# Editing a nanobody against Vibrio integrase

The target is an integrase from Vibrio.

Target sequence: MSERRFTRRERPFAAMHRERWQSLLRDPSKHVYLLSDSGKSTQRQFLRDIALVMDYLVSELEFRTRKVGVATRRGFLLRTWANVAEGTGLPVWRVKQCVSFAKQRGWLTSTQPRHNENGQWYGLASIKRISERYFTDLGLQGAFHKAKTAASETIKQMAIRTGVHVRYLLTPITLLRKFARRHDQSPLKR

Starting nanobody, numbered sequentially along the chain: QVQLQESGGGLVQAGGSLRLSCAASGNISGIYFVGWYRQAPGKEREFVAGINVFRRANYADSVKGRFTISRDNAKNTVYLQMNSLKPEDTAVYYCAVGRGPGPRTVGGMAYWGQGTQVTVSS

This is the structural model for those sequences.
């Protein structure tokens, strides 16, 4: 299935978050959450790669729900780890190392919904969510709260423009497809 | 709008070196990624090298070890040092920018320069 990237203007919070990482990388030893479990410095190249991954995830973040992905008229388009690898220029195995670091700090959760079709199980794109703790650790909690408020208005405007209910715009496409298969009982609209 | 000005192309003998420059101007805030792409006659435009806001460089396999990309943030300029040039490197070289994370493919770039010719004679 081909995924299409919707080009949008970079949101001010995403730029602010990037600048925060650039600042953190100048002296990582000042920030406890960047240290290893033993309290030693984390390798600089690894920290750069973590910054790339987190920058990608926040740049692709739906701020109201903190889910990584893009609201479209067809539903919420989730990002895969392969998408993250392509967008950061890192191999998938390195992306997964960075994700493990983030999960250990409570910054990120991911769950992979499963789908059964014709007796075979399929893994669907995982739902990735960035926690409030991440923004608190980075000192961005206030700025993020303002960004959530602005994002709520932006989603309302998108719903008006497309004629699609907000809930539909924020529901993963794979879940909408399951619901449409039971269409005689569905309240959802296209 | 971003304007991109390439320079440094030309004719060089095989085994020689060239240094390309890409200077960015206009609304340059938030430039995330600068990449070099090339297109030989009759071929599709392909990725060569790129560098992002965290100074992470990426290279196509065909140029690894021969080409080096670097960034001068004060001048808003990206350089491509091309060493050990081969006739197969002959192409028009384009600078392109991306404003956020995303695919490094031709379709993922937001703005393009006009291109500079590099010709490597045998």
């Amino acid at each position: 299935m081909s995924e299409r990237r919707f080009t949008r203007r970079e949101r001010p919070f995403a730029a602010m978050h990037r600048e925060r990482w650039q600042s953190l990388l100048r002296d990582p030893s000042k920030h406890v959450y960047l240290l290893s479990d033993s309290g030693k410095s984390t390798q600089r190249q690894f920290l750069r790669d973590i910054a790339l991954v987190m920058d990608y995830l926040v740049s692709e973040l739906e701020f109201r729900t903190r889910k990584v992905g893009v609201a479209t008229r067809r539903g919420f388009l989730l990002r895969t780890w392969a998408n993250v690898a392509e967008g950061t220029g890192l191999p998938v195995w390195r992306v997964k190392q960075c994700v493990s670091f983030a999960k250990q700090r409570g910054w990120l959760t991911s769950t992979q919904p499963r789908h059964n079709e014709n007796g075979q199980w399929y893994g669907l794109a995982s739902i990735k969510r960035i926690s409030e703790r991440y923004f608190t650790d980075l000192g961005l909690q206030g700025a993020f709260h303002k960004a959530k408020t602005a994002a709520s208005e932006t989603i309302k405007q998108m719903a008006i423009r497309t004629g699609v209910h907000v809930r539909y715009l924020l529901t993963p496409i794979t879940l909408l497809r399951k619901f449409a298969r039971r269409h005689d009982q569905s309240p959802l609209k296209r | 709008q971003v304007q991109l000005q390439e320079s440094g192309g030309g004719l060089v003998q095989a085994g020689g070196s060239l240094r390309l420059s890409c200077a960015a101007s206009g609304n340059i805030s938030g430039i995330y990624f600068v990449g070099w792409y090339r297109q030989a006659p009759g071929k599709e435009r392909e990725f060569v090298a790129g560098i992002n806001v965290f100074r992470r460089a990426n290279y196509a396999d065909s140029v690894k070890g021969r080409f080096t990309i670097s960034r001068d943030n004060a001048k808003n300029t990206v350089y491509l040092q091309m060493n050990s040039l081969k006739p197969e490197d002959t192409a028009v070289y384009y600078c392109a920018v991306g404003r956020g994370p995303g695919p490094r493919t031709v379709g993922g770039m937001a703005y393009w320069g006009q291109g500079t010719q590099v010709t490597v004679s045998s």

All structures and binding effects described here are computed predictions, not measurements.

## F54->I

The nanobody's F54, in CDR2, rests against the target's helical residues W21, Q22, L25, A51, L52 and D55. Changing it to isoleucine is expected to reduce affinity sharply, and the starting design stays. No reliable binding pose emerges. Isoleucine is hydrophobic too, but its smaller, branched shape probably cannot cover this patch as a flat ring does.

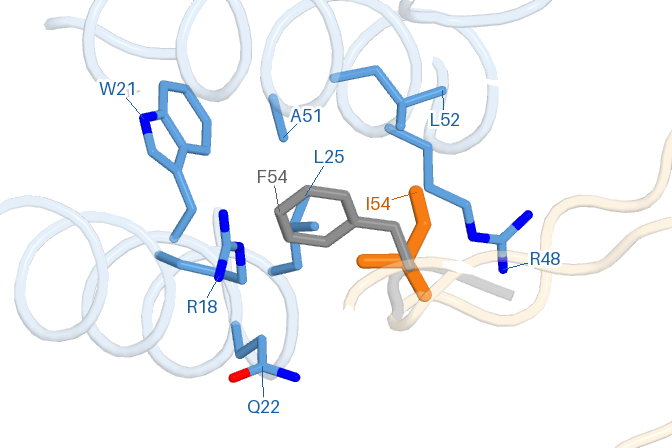
F54->I laid onto the earlier pose near target W21, L25, A51 and L52, with the old side chain gray, the new one orange and target residues blue. Here and below, any dashes link polar atoms that lie close in one sampled model; the text counts only contacts that most of the models share.

## A110->D

A110, in CDR3, has no lasting contact with the target. With aspartate here, predicted affinity rises, and this becomes the best design so far. D110 forms a salt bridge with target R4, suggesting that a negative charge suits the target's arginine-rich N-terminal loop.

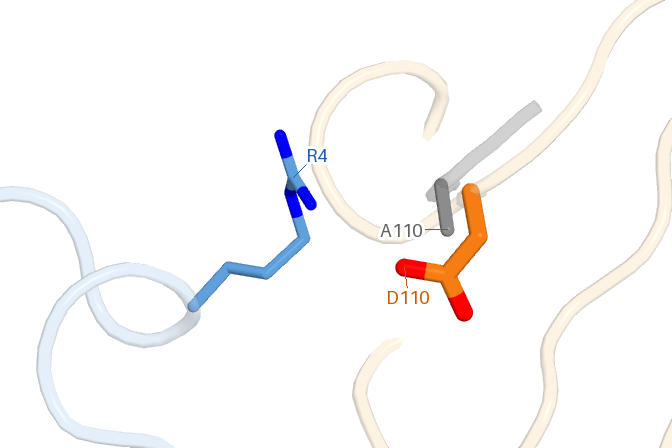
A110->D beside target R4.

## V53->I/R99->F/P103->V

In CDR2, V53 touches target R18. In CDR3, R99 has no steady partner and P103 grazes target E3, E86 and G87. Predicted affinity is essentially unchanged, so the edits are dropped. I53 also reaches target Q22, V103 leans on E86, and F99 finds no partner. The extra packing may be too peripheral to matter.

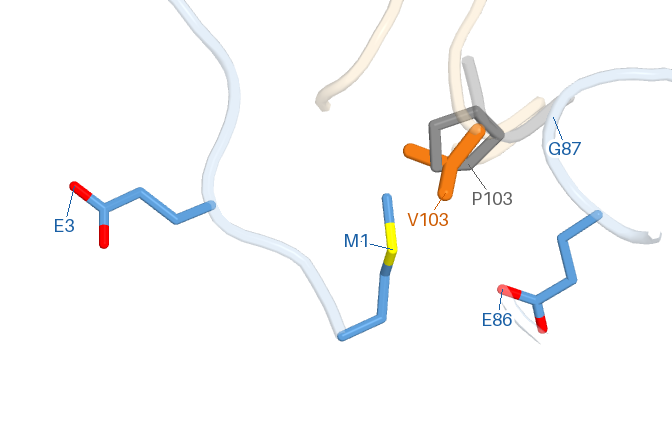
P103->V near target E3, E86 and G87.

## G100->R

G100, in CDR3, makes no consistent target contact. Arginine here is expected to enhance affinity greatly, and it joins D110 in the best design so far.

R100 lies against target R8 and E10, forms salt bridges with E10 and E60, and hydrogen-bonds to the side chain and backbone of S59. Its length and positive charge likely let it link acidic residues on the target's loop and helix. The gain comes even though D110 loses its bridge to target R4.

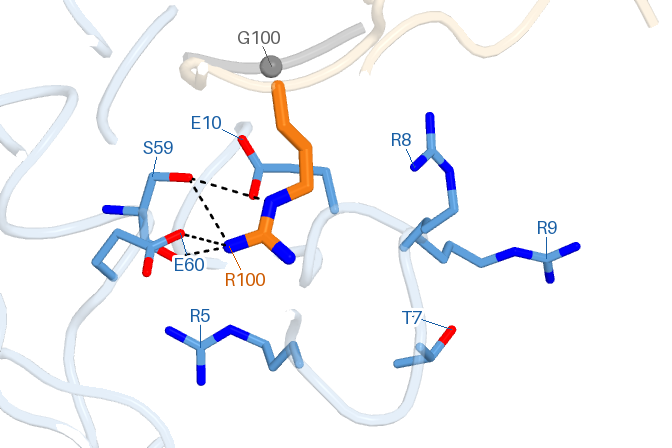
G100->R among target R8, E10, S59 and E60.

## F54->Y/R99->G/P103->R

F54 occupies its helical patch, which now includes target R18, while R99 brushes target E10 and R18 and P103 touches E86. Predicted affinity falls, and none of the edits is kept.

Y54 hydrogen-bonds to target D55 but loses R18 and Q22. The G99 backbone bonds to target R18, and R103 forms a salt bridge with E86. Meanwhile, the nanobody's G102 and R104 lose their hydrogen bonds to the backbone of target G87. These losses may outweigh the new polar contacts, though no single edit can be blamed.

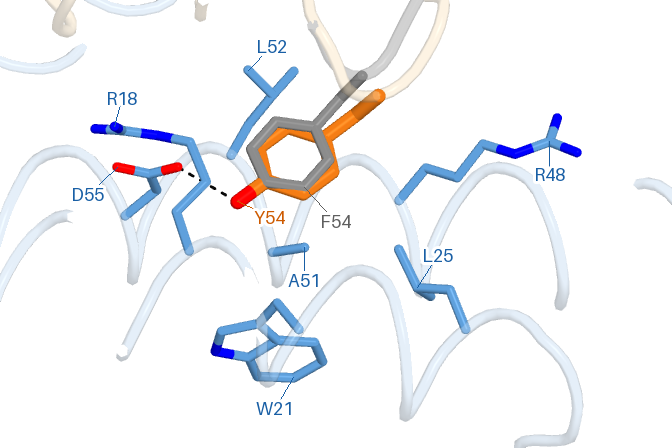
F54->Y beside target W21, L25, L52 and D55.

## N58->D/G107->S/G108->Q

N58, in CDR2, touches target G89 and hydrogen-bonds to its backbone. The backbones of CDR3 residues G107 and G108 bond to target R8. The variant is expected to bind about as well as the best design so far, which stays in place.

D58 and Q108 have no stable contacts, and S107 only skims target R4. The nanobody's R104 loses its bond to target G87, but its R56 gains one to the backbone of G89, perhaps partly compensating.

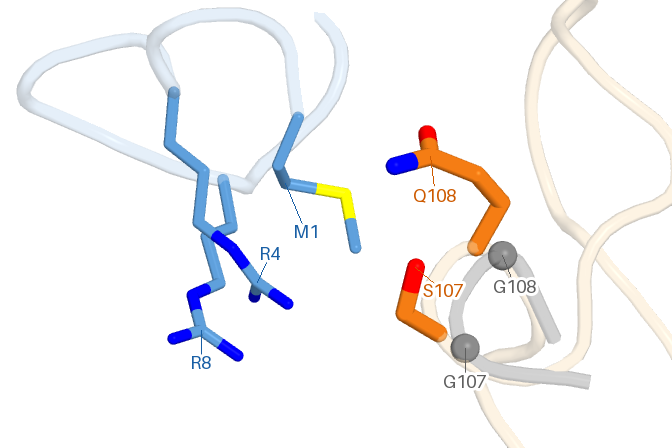
G107->S/G108->Q near target M1, R4 and R8.

## F54->K

Here lysine replaces the CDR2 ring that sits against target W21, L25, L52 and their neighbors. Predicted affinity falls steeply, and F54 stays. As with isoleucine, no dependable pose is found. A flexible, charged side chain is probably a poor match for this largely hydrophobic patch, even with target D55 nearby.

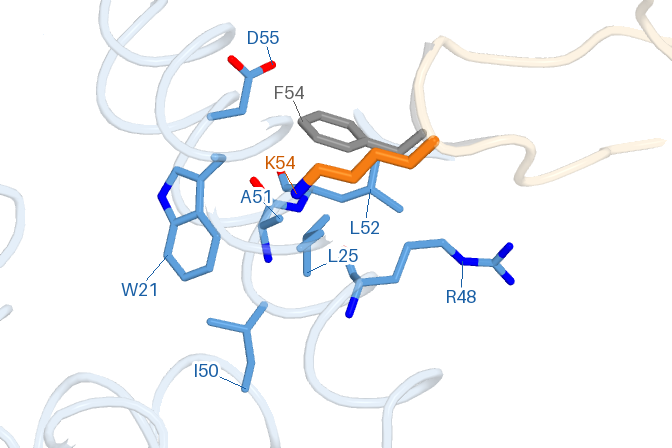
F54->K laid onto the earlier pose, near target W21, L25, L52 and D55.

## N58->P

Proline replaces N58, the hydrogen-bond partner of target G89. This edit is expected to reduce affinity and is discarded. P58 has no persistent contact, and the nanobody's R104 loses its bond to target G87. Proline cannot donate a hydrogen bond and also constrains the backbone, either of which could contribute.

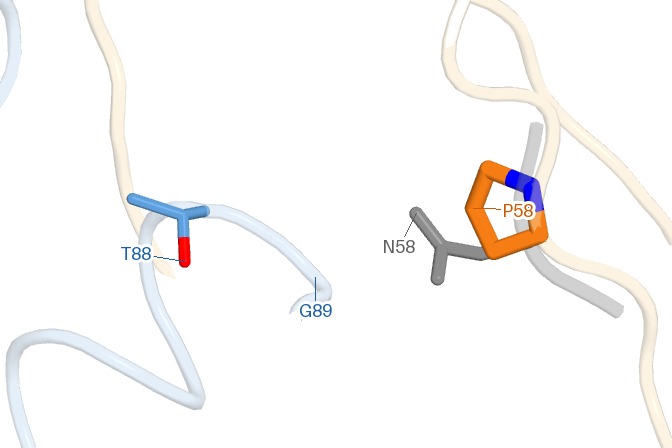
N58->P beside target T88 and G89.

## G102->K

G102, in CDR3, makes a backbone-to-backbone hydrogen bond with target G87. Lysine brings a large drop in predicted affinity, so glycine is retained. The nanobody shifts, K102 scarcely reaches G87, and N58 and R104 lose their bonds to the same stretch of target. This close approach probably depends on glycine's small size or backbone flexibility.

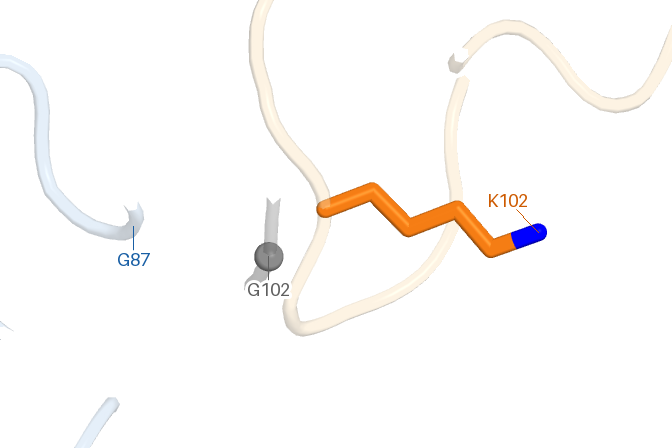
G102->K next to target G87.

## R104->H

R104, also in CDR3, hydrogen-bonds to the backbone of target G87. Histidine is expected to reduce affinity substantially and is not carried forward. H104 only brushes G87, and the nanobody's R100 trades its bond to the target's S59 backbone for one to R8. Histidine may be too short to stand in for arginine.

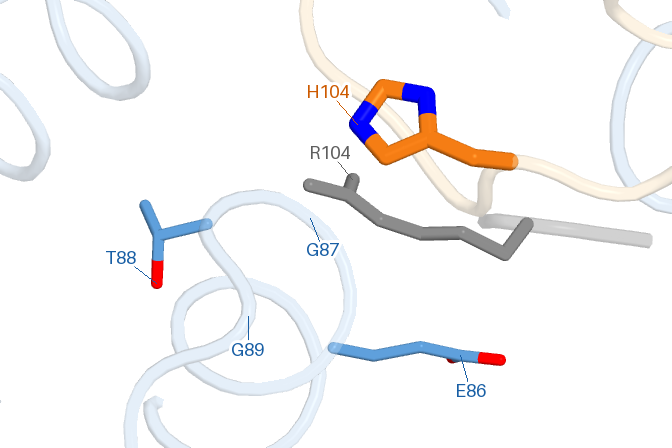
R104->H near target E86, G87, T88 and G89.

## R56->T

The nanobody's R56, in CDR2, lies against target L52 and L90. With threonine, predicted affinity falls a long way, and the edit is rejected. T56 hydrogen-bonds to target Q45 but leaves both leucines, while R100 loses its links to target E60 and the S59 backbone. Arginine's long aliphatic stem likely provides packing that threonine cannot.

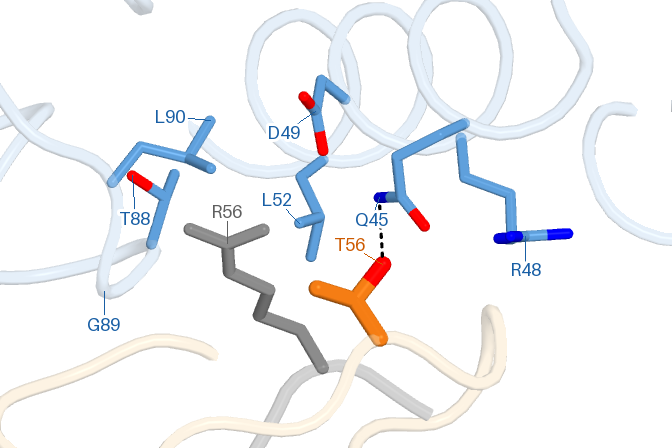
R56->T among target Q45, L52 and L90.

## N58->D

Aspartate now replaces the asparagine facing target G89 with no accompanying edits. Predicted affinity drops markedly, so N58 remains. D58 has no steady partner, the pose moves, and R100 loses its packing on target E10 and its bond to the S59 backbone.

Aspartate lacks asparagine's hydrogen-bond donor, which may matter here. Yet the same edit was tolerated alongside G107->S/G108->Q, so its cost seems to depend on context in a way the contacts do not fully explain.

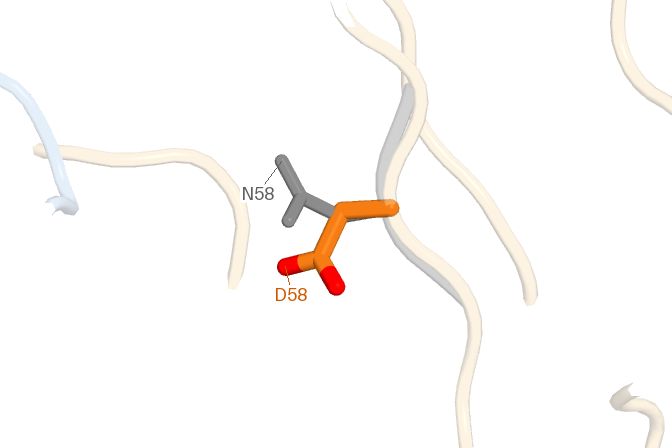
N58->D with the old binder laid onto the new pose and no target residue close enough to draw.

## M109->D

M109, in CDR3, has no regular contact with the target. Aspartate here is expected to reduce affinity severely, and methionine stays. D109 finds no partner either, but the nanobody shifts and both N58 and R100 lose target contacts. Direct contacts at position 109 cannot explain this, though methionine may support CDR3 from within.

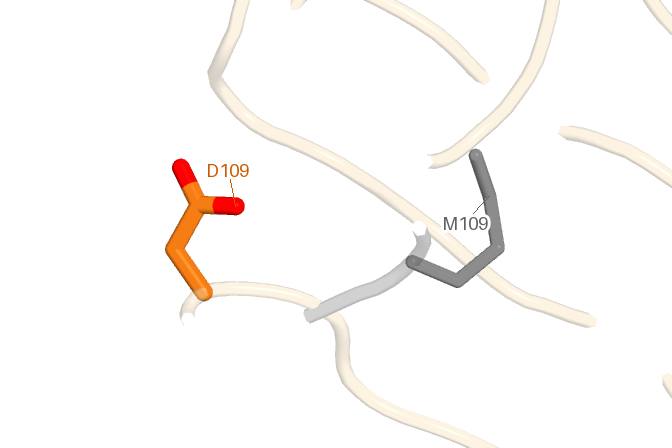
M109->D with the old binder laid onto the new pose and no target residue near enough to show.

## R56->T/G107->P/D110->E

The nanobody's R56 covers target L52 and L90. Its G107 backbone bonds to target R8, with which D110 now forms a salt bridge. Predicted affinity is much lower, and all three edits are dropped.

T56 only grazes target Q45 and R48, P107 and E110 lose contact, and the pose changes. R56->T alone already carried a large predicted cost, so this variant says little about the other edits.

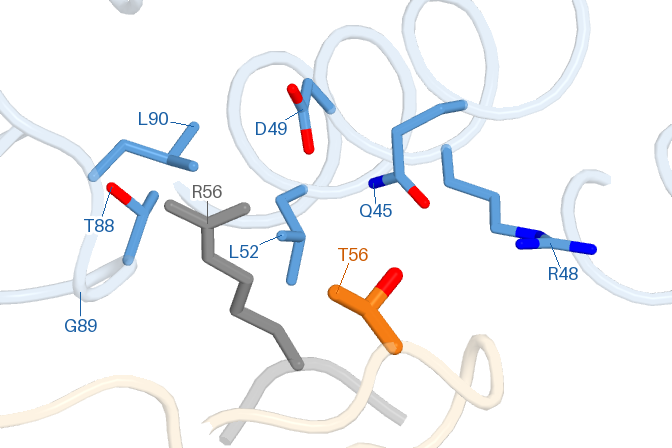
R56->T near target Q45, R48, L52 and L90.

## R56->Y/R99->L/G108->S

Before these edits, the nanobody's R56 rests on target L52 and L90, R99 lightly touches target E10 and R18, and the G108 backbone bonds to target R8. The combination is expected to enhance affinity, and all three edits are kept.

Y56 retains both leucines, adds packing on target R48 and G89, and hydrogen-bonds to the G89 backbone. L99 settles against target R8 and R9, while S108 has no lasting contact. In CDR1, N27 and S29 gain backbone hydrogen bonds to target R9, although CDR3's P103 loses touch with E86. Broader packing at 56 and 99 plausibly explains the gain, but no variant separates the edits.

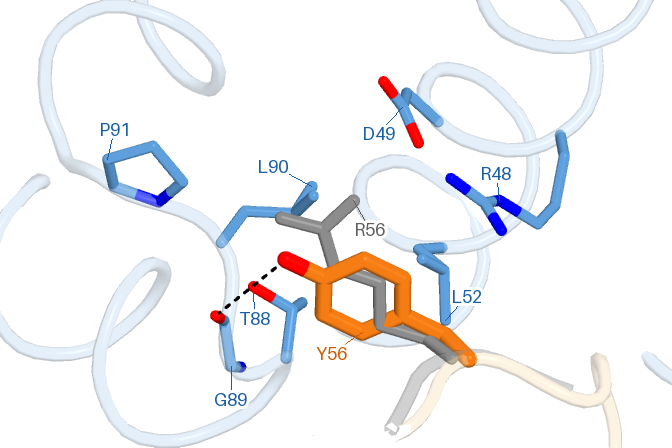
R56->Y among target R48, L52, G89 and L90.

## The resulting design

The best design overall carries R56->Y/R99->L/G100->R/G108->S/A110->D. Its modelled interface is confident, and its predicted affinity is far above that of the starting nanobody.

Final sequence: QVQLQESGGGLVQAGGSLRLSCAASGNISGIYFVGWYRQAPGKEREFVAGINVFRYANYADSVKGRFTISRDNAKNTVYLQMNSLKPEDTAVYYCAVGLRPGPRTVGSMDYWGQGTQVTVSS

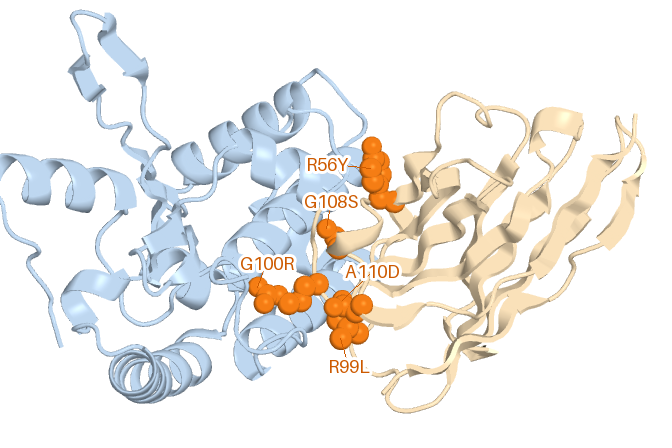
The final complex, with the target pale blue, the binder pale orange and side chains that differ from the start as orange spheres.

## What this target wants from a binder

On the target's helices, the predictions favor broad packing from CDR2. Phenylalanine at binder position 54 suits the patch around target W21, L25, A51 and L52. Position 56 appears to need a large side chain that spans target L52 and L90, such as arginine or the tyrosine of the final design.

Arginine at binder position 100, bridging target E10 and E60, gives the largest predicted gain from a single edit. Aspartate at 110 is also favored, although its salt bridges vary between models and are absent from the final one. Binder L99, N27 and S29 add contacts around target R9.

Along the target's G87 to G89 backbone, the predictions favor asparagine at binder position 58, glycine at 102 and arginine at 104, which bonds to target T88 in the final model. They argue against isoleucine or lysine at 54, threonine at 56, proline or an unaccompanied aspartate at 58, lysine at 102 and histidine at 104. They also disfavor aspartate at 109, even though that position makes no steady contact with the target.